# Shaping an antibody against silkworm TDRD12

TDRD12 is a putative ATP-dependent RNA helicase from the silkworm *Bombyx mori*, and the sequence used here may represent a single domain of it. The site is a patch of strands and neighbouring loops, approached by an antibody Fv.

Target sequence: LSKPKICWSQNKNTVKLKILIAGIEDYKLKIEDRAVAFSANHCDVEYGFKLELYGVVDVNKSRHSNKGQYVLVTMTKLMCRNWLALT

Starting antibody: VH: QVQLVQSGAEVKKPGASVKVSCKAFGYTFTGYYMHWVRQAPGQGLEWVGWINPNYGYTKYAQKFQGRVTMTRDTSISTAYMELSRLRSDDTAVYYCARWDEDWDFGAFDIWGQGTMVTVSS VL: DIQMTQSPSSVSASVGDRVTIACRASQDISSYLNWYQQRPGKAPQLLIYAASSLQSGVPSRFSGSGSGTDFTLTINSLQPEDFATYYCQQYDSFPYTFGGGTKLEIK

Predicted complex (target, then binder):
């Protein structure tokens, strides 16, 4: 199971995660209070990961989309503070 | 000066193929995705696809899948779009456009001048 | 695919007028929306990115607003060079899609 390259950024309210797989058709993404899970089958390669997040997120105010060049995950923090790390 | 310069107008018969070129000037060609967008006469803009010029990866809009091929030659900073099995409703101006992105916000900040492709009997 | 609906399809206005152009997305696209201007016979040019950020070199009479599904381009004090067609474009989700355009004509 291949782990895609990821990068992330934040502000006090939000954590953004880029999943760097270009041109995927379908994927599954699940956001939980303190975890995010990804899976996709792309070009005959199975991709997946699960991250245990540093802080707690508001699932109902979090979203994701296929941006074409990557999948973007935008998670709203439950506590408006900078995280020391993604995980 | 940053610019994209496209090849000249083409007149083709139905069933033929056309290959349009787009030469980049004034920036690092491999650092930005190149997209192709077309516009039929008197109509709006329609996205055709993109190419990653560094690795050659491509993605096409579903309606063009199987008929379009996007390529590039990094040694001359040039992108190409080839459209096969032409039909009259492929008559359009074809633009190349650079996608400039700052983390998650991006836009087509530089466009070529356009290449008119006319498909007629 | 996300459908982008522009309204009106055309507007007649005079130099000096204020014009607003609407763009509605079929789903929430956050602020991942751009505006382009296309003068007759020319390639499109970027005006606004990230819904409200003015591209370098674009006059301040242009402004963009909105997020989610409803977006507006406003042109204050129209100039003769502003008579063109305007397109919104979303990039929240692949594939990228454009609105149908709004043609701004001189009255």

All structures and binding effects described here are computed, with none measured in the lab. Residues are numbered sequentially along each chain, not by an antibody numbering scheme.

In the starting model, the light chain lies along the target's R63 to G68, making hydrogen bonds that often involve the backbone. Heavy-chain W103 rests on the target's strands at C7, W8, S9, K16 and K18, while other heavy-chain residues meet the loops around A22 and Q69. Each step modifies the running best, the most favorably predicted design so far.

## 1. Heavy-chain Y33F and Y55S

In silico, heavy-chain Y33F with Y55S should raise affinity for the target slightly. Position 33, in CDR-H1, loses its hydroxyl but keeps its ring against the target's Q69, and now also meets A22, whose methyl group suits a nonpolar neighbour. Position 55, in CDR-H2, has no lasting target contact as tyrosine or serine. Neither substitution can take sole credit, and both are carried forward.

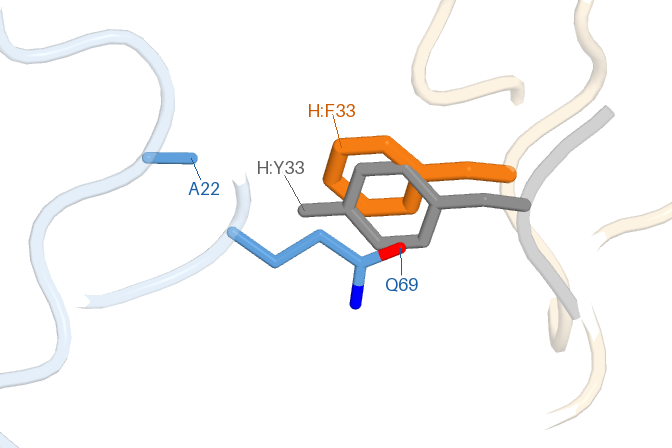
Heavy-chain Y33F beside the target's A22 and Q69, with the old side chain gray, the new one orange and target residues blue. Here and below, any dashes link polar atoms that lie close in one sampled model; the text follows the consensus of the predictions, so the two can differ.

## 2. Heavy-chain F33Y and N52S

The heavy-chain F33Y and N52S changes together are predicted to help binding. The restored tyrosine keeps the target's Q69 and gives up A22, so that extra contact is evidently dispensable. Position 52, in CDR-H2, makes no steady contact before or after. The contacts leave the gain unexplained, but this pair becomes the running best.

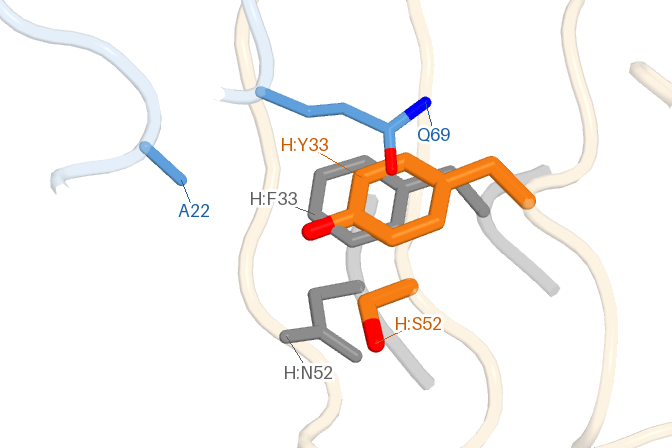
Heavy-chain F33Y and N52S, with the target's A22 and Q69.

## 3. Light-chain Y32W

Should light-chain Y32W be made, recognition of the target is expected to deteriorate sharply. This CDR-L1 residue lies against the target's K67 and L72 with either ring. Elsewhere, some contacts appear, but hydrogen bonds vanish between heavy-chain K59 and the target's G23, and between heavy-chain W103 and the target's K18. The bulkier indole may shift how the whole antibody sits. Tyrosine stays.

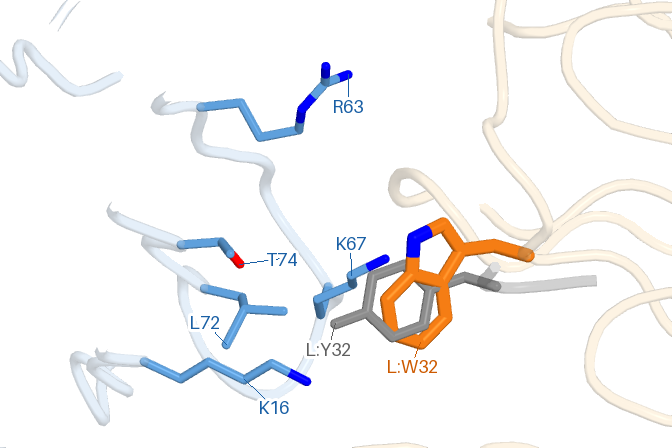
Light-chain Y32W among the target's K16, R63, K67, L72 and T74.

## 4. Heavy-chain S52Y

As a result of heavy-chain S52Y, predicted affinity decreases. Tyrosine finds no more of a target partner than serine does. Meanwhile, light-chain Y32 loses its packing with the target's K67, and light-chain F94 its packing with N66. A large ring here may disturb the fit indirectly, and the running best keeps serine.

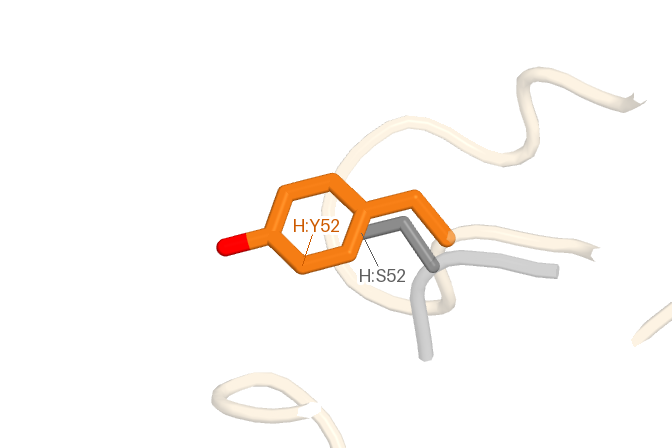
Heavy-chain S52Y, with no target residue near enough to be drawn.

## 5. Heavy-chain S52N and light-chain A50E

The modelled affinity of the variant with heavy-chain S52N and light-chain A50E, set against the running best, comes out about even. Neither position engages the target before or after, so the new CDR-L2 glutamate forms no salt bridge with it. Heavy-chain E101 gains a hydrogen bond to the target's Q69, without evident benefit. Neither substitution is kept.

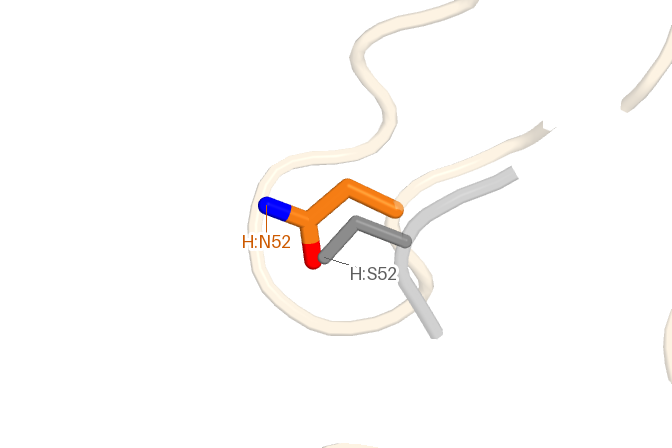
Heavy-chain S52N, too far from the target for any of its residues to appear.

## 6. Heavy-chain S52N and E101Y

In silico, heavy-chain S52N with E101Y should lower affinity for the target. In CDR-H3, E101 both touches the target's Y70 and hydrogen-bonds to it. Tyrosine spreads across Q69 and Y70 but loses that bond, while position 52 stays out of contact.

A carboxylate is a good acceptor for a tyrosine hydroxyl, so its loss is a plausible cause, though E101Y is not tested alone. A new salt bridge from light-chain D92 to the target's K67 does not rescue the pair, which is dropped.

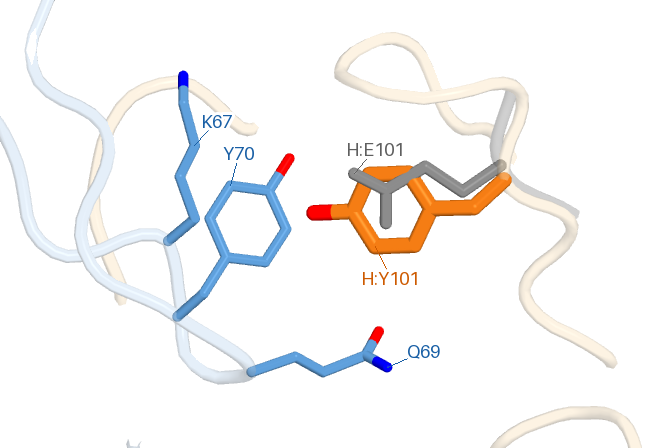
Heavy-chain E101Y next to the target's K67, Q69 and Y70.

## 7. Heavy-chain S52N and light-chain F94W

Combining heavy-chain S52N with light-chain F94W helps binding in the model. At position 94, in CDR-L3, tryptophan does what phenylalanine does: it covers the target's N66 and G68 and shares a backbone hydrogen bond with N66. Position 52 still has no target partner. Glycine leaves backbone exposed, which might suit a broader ring, but the unchanged contacts cannot establish that. Both substitutions enter the running best.

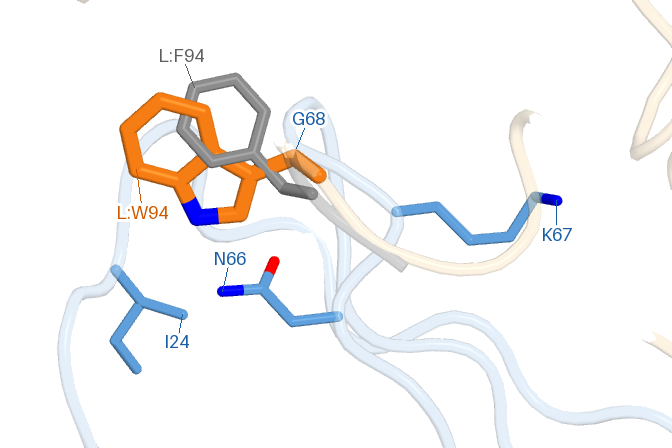
Light-chain F94W with the target's I24, N66, K67 and G68.

## 8. Light-chain S30Y and W94F

Should light-chain S30Y and W94F be made, recognition is predicted to deteriorate slightly. In CDR-L1, S30 only grazes the target's R63, whereas tyrosine leans on it. Nearby, however, light-chain D28 loses its backbone hydrogen bond to R63, and light-chain Y32 leaves the target's L72. Position 94 keeps its partners. Either a disturbed loop or the smaller ring at 94 could be responsible, and the pair is set aside.

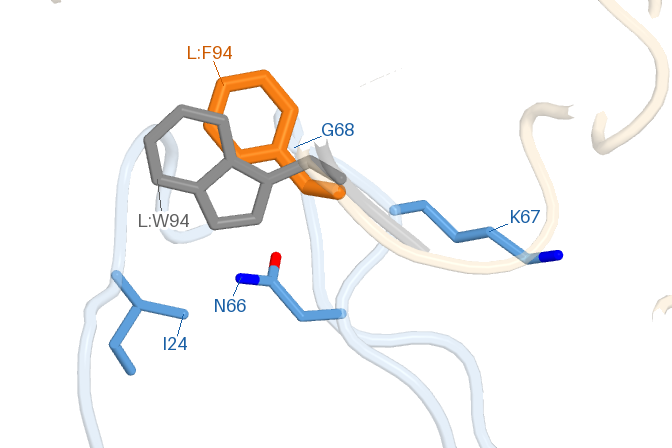
Light-chain W94F beside the target's I24, N66, K67 and G68.

## 9. Light-chain D28E and S93W

As a result of light-chain D28E and S93W, computed affinity roughly holds. In CDR-L3, tryptophan turns serine's faint touch on the target's S65 and N66 into real packing. Glutamate at 28 keeps the backbone hydrogen bond to the target's R63 but loses the salt bridge that aspartate makes in the running best. Gain and loss may cancel, or both may be small. Neither substitution is carried forward.

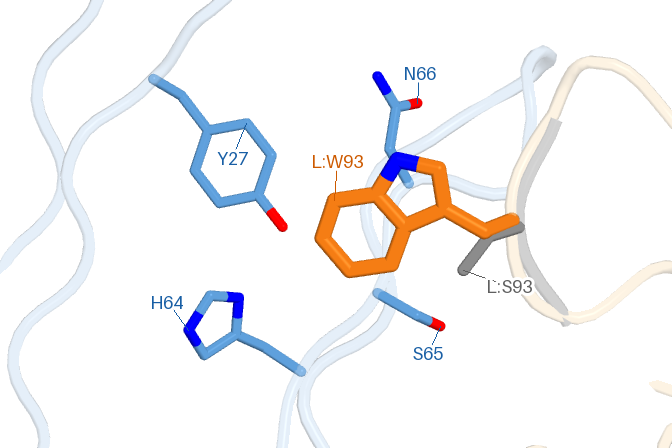
Light-chain S93W with the target's Y27, H64, S65 and N66.

## 10. Heavy-chain F105S and light-chain W94F

With heavy-chain F105S and light-chain W94F, predicted affinity comes out about level with the running best. F105, in CDR-H3, only brushes the target's K16, and serine has no steady contact, so little direct interaction is lost. Phenylalanine at 94 again preserves the contacts with the target's N66 and G68, and the tie suggests that any advantage of tryptophan depends on context. The running best is unchanged.

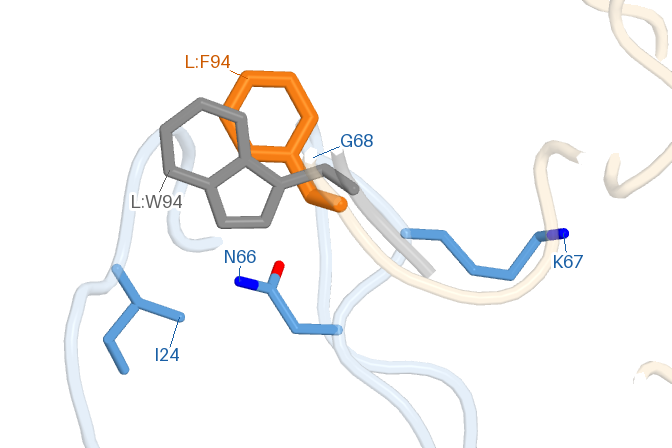
Light-chain W94F, shown with the target's I24 and N66 to G68.

## 11. Light-chain Y91F and W94F

In silico, light-chain Y91F with W94F should not appreciably alter affinity. Position 91, in CDR-L3, bonds to the target's K67 through its backbone, so the bond survives removal of the hydroxyl. Position 94 also retains its contacts. The pair appears tolerated but is not adopted.

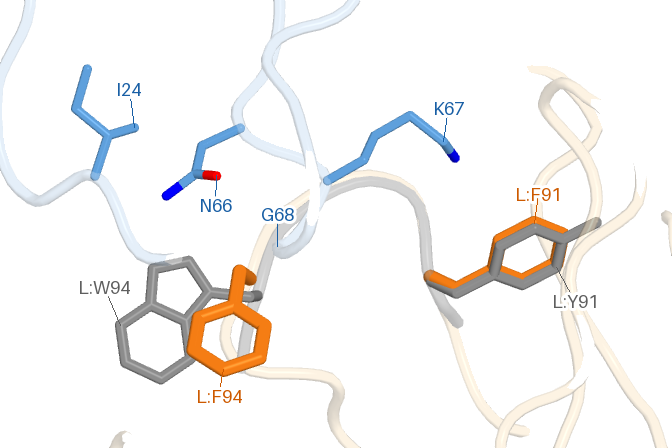
Light-chain Y91F and W94F near the target's I24, N66, K67 and G68.

## 12. Light-chain A50W and W94F

The light-chain A50W and W94F changes are expected to hurt binding. Position 50 gains no steady target contact despite its added bulk, and position 94 keeps the same partners. Some heavy-chain packing is added, but heavy-chain W103 and light-chain D28 lose their backbone hydrogen bonds to the target's K18 and R63, respectively. Since W94F is tolerated in steps 10 and 11, crowding at position 50 is the likelier cause. The pair is discarded.

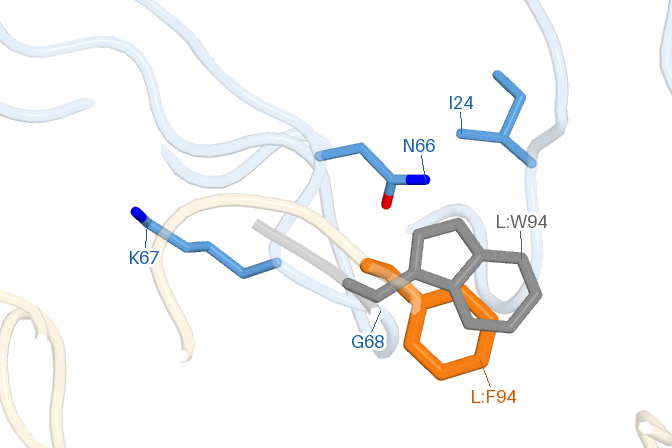
Light-chain W94F and the target's I24, N66, K67 and G68.

## 13. Heavy-chain Y33W and light-chain S93W

Should heavy-chain Y33W and light-chain S93W be made, recognition is predicted to improve. Heavy-chain W33 keeps the target's Q69 and extends to A22. Light-chain W93 lies against the target's Y27, S65 and N66, where serine only skims the last two. Broad indoles plausibly bury more surface at both places. Step 9 pairs S93W with a different substitution, so the credit cannot be divided. Both join the running best.

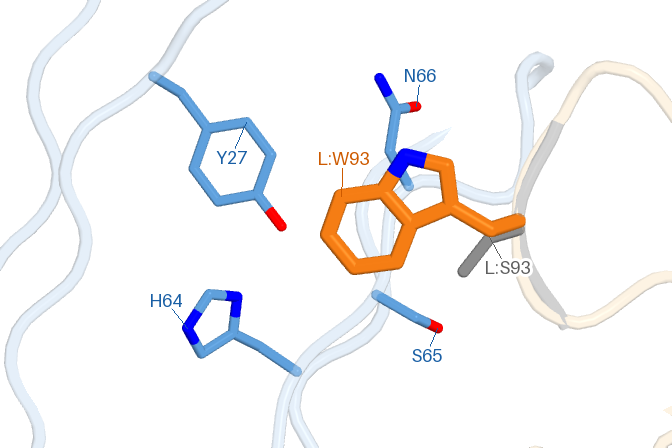
Light-chain S93W alongside the target's Y27, H64, S65 and N66.

## 14. Light-chain Y32D

As a result of light-chain Y32D, modelled affinity decreases. Aspartate forms a salt bridge with the target's K67 but gives up tyrosine's packing against K67 and L72. Heavy-chain W103 also loses its backbone hydrogen bonds to the target's K18 and Y70. Lysine has a long hydrocarbon stem as well as a charge, and, taken with step 3, this suggests a spot suited to a ring of moderate size. Tyrosine is retained.

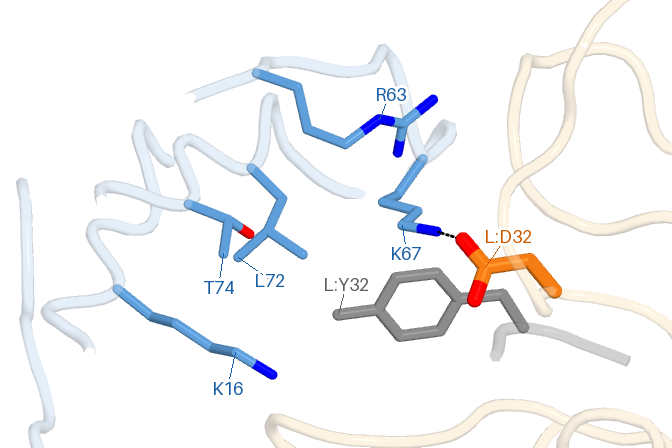
Light-chain Y32D among the target's K16, R63, K67, L72 and T74.

## What this target wants from a binder

The overall best is the design from step 13, carrying heavy-chain Y33W and Y55S and light-chain S93W and F94W. It is predicted to bind far better than the starting antibody, and its interface is modelled with confidence.

Final antibody: VH: QVQLVQSGAEVKKPGASVKVSCKAFGYTFTGYWMHWVRQAPGQGLEWVGWINPNSGYTKYAQKFQGRVTMTRDTSISTAYMELSRLRSDDTAVYYCARWDEDWDFGAFDIWGQGTMVTVSS VL: DIQMTQSPSSVSASVGDRVTIACRASQDISSYLNWYQQRPGKAPQLLIYAASSLQSGVPSRFSGSGSGTDFTLTINSLQPEDFATYYCQQYDWWPYTFGGGTKLEIK

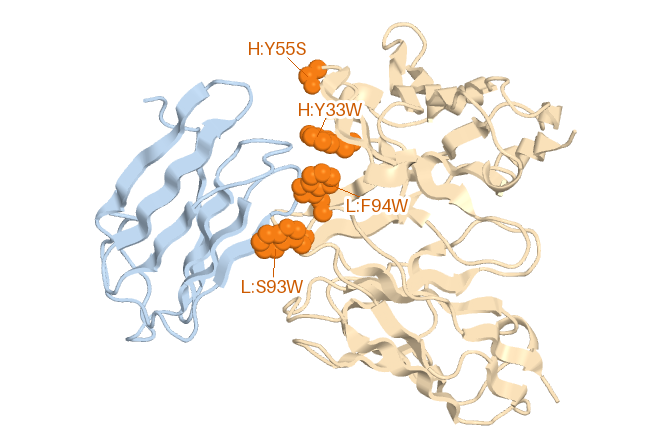
The final complex, with the target pale blue, the antibody pale orange and side chains that differ from the start as orange spheres.

The predictions favor broad aromatic side chains where they can lie on the target: light-chain W93 and W94 across Y27, S65, N66 and G68, and heavy-chain W33 against A22 and Q69. Each arrives in a pair of substitutions, so its individual worth is uncertain, and phenylalanine often serves at 94. Heavy-chain W103, never varied, covers the target's strands.

Around these rings, the favored design keeps complementary charges, also never varied: heavy-chain D104 and K59 pair with the target's K16 and E25, and light-chain D92 with its R63. The predictions also appear to favor a hydrogen-bond acceptor at heavy-chain 101, facing the target's Y70, and they prefer tyrosine at light-chain 32.

They argue against enlarging that tyrosine or trading it for an acid, and against bulky rings at heavy-chain 52 and probably light-chain 50, which find no target partner. Finally, they favor preserving the backbone hydrogen bond from heavy-chain W103 to the target's K18, since every variant that loses it is predicted to bind less well.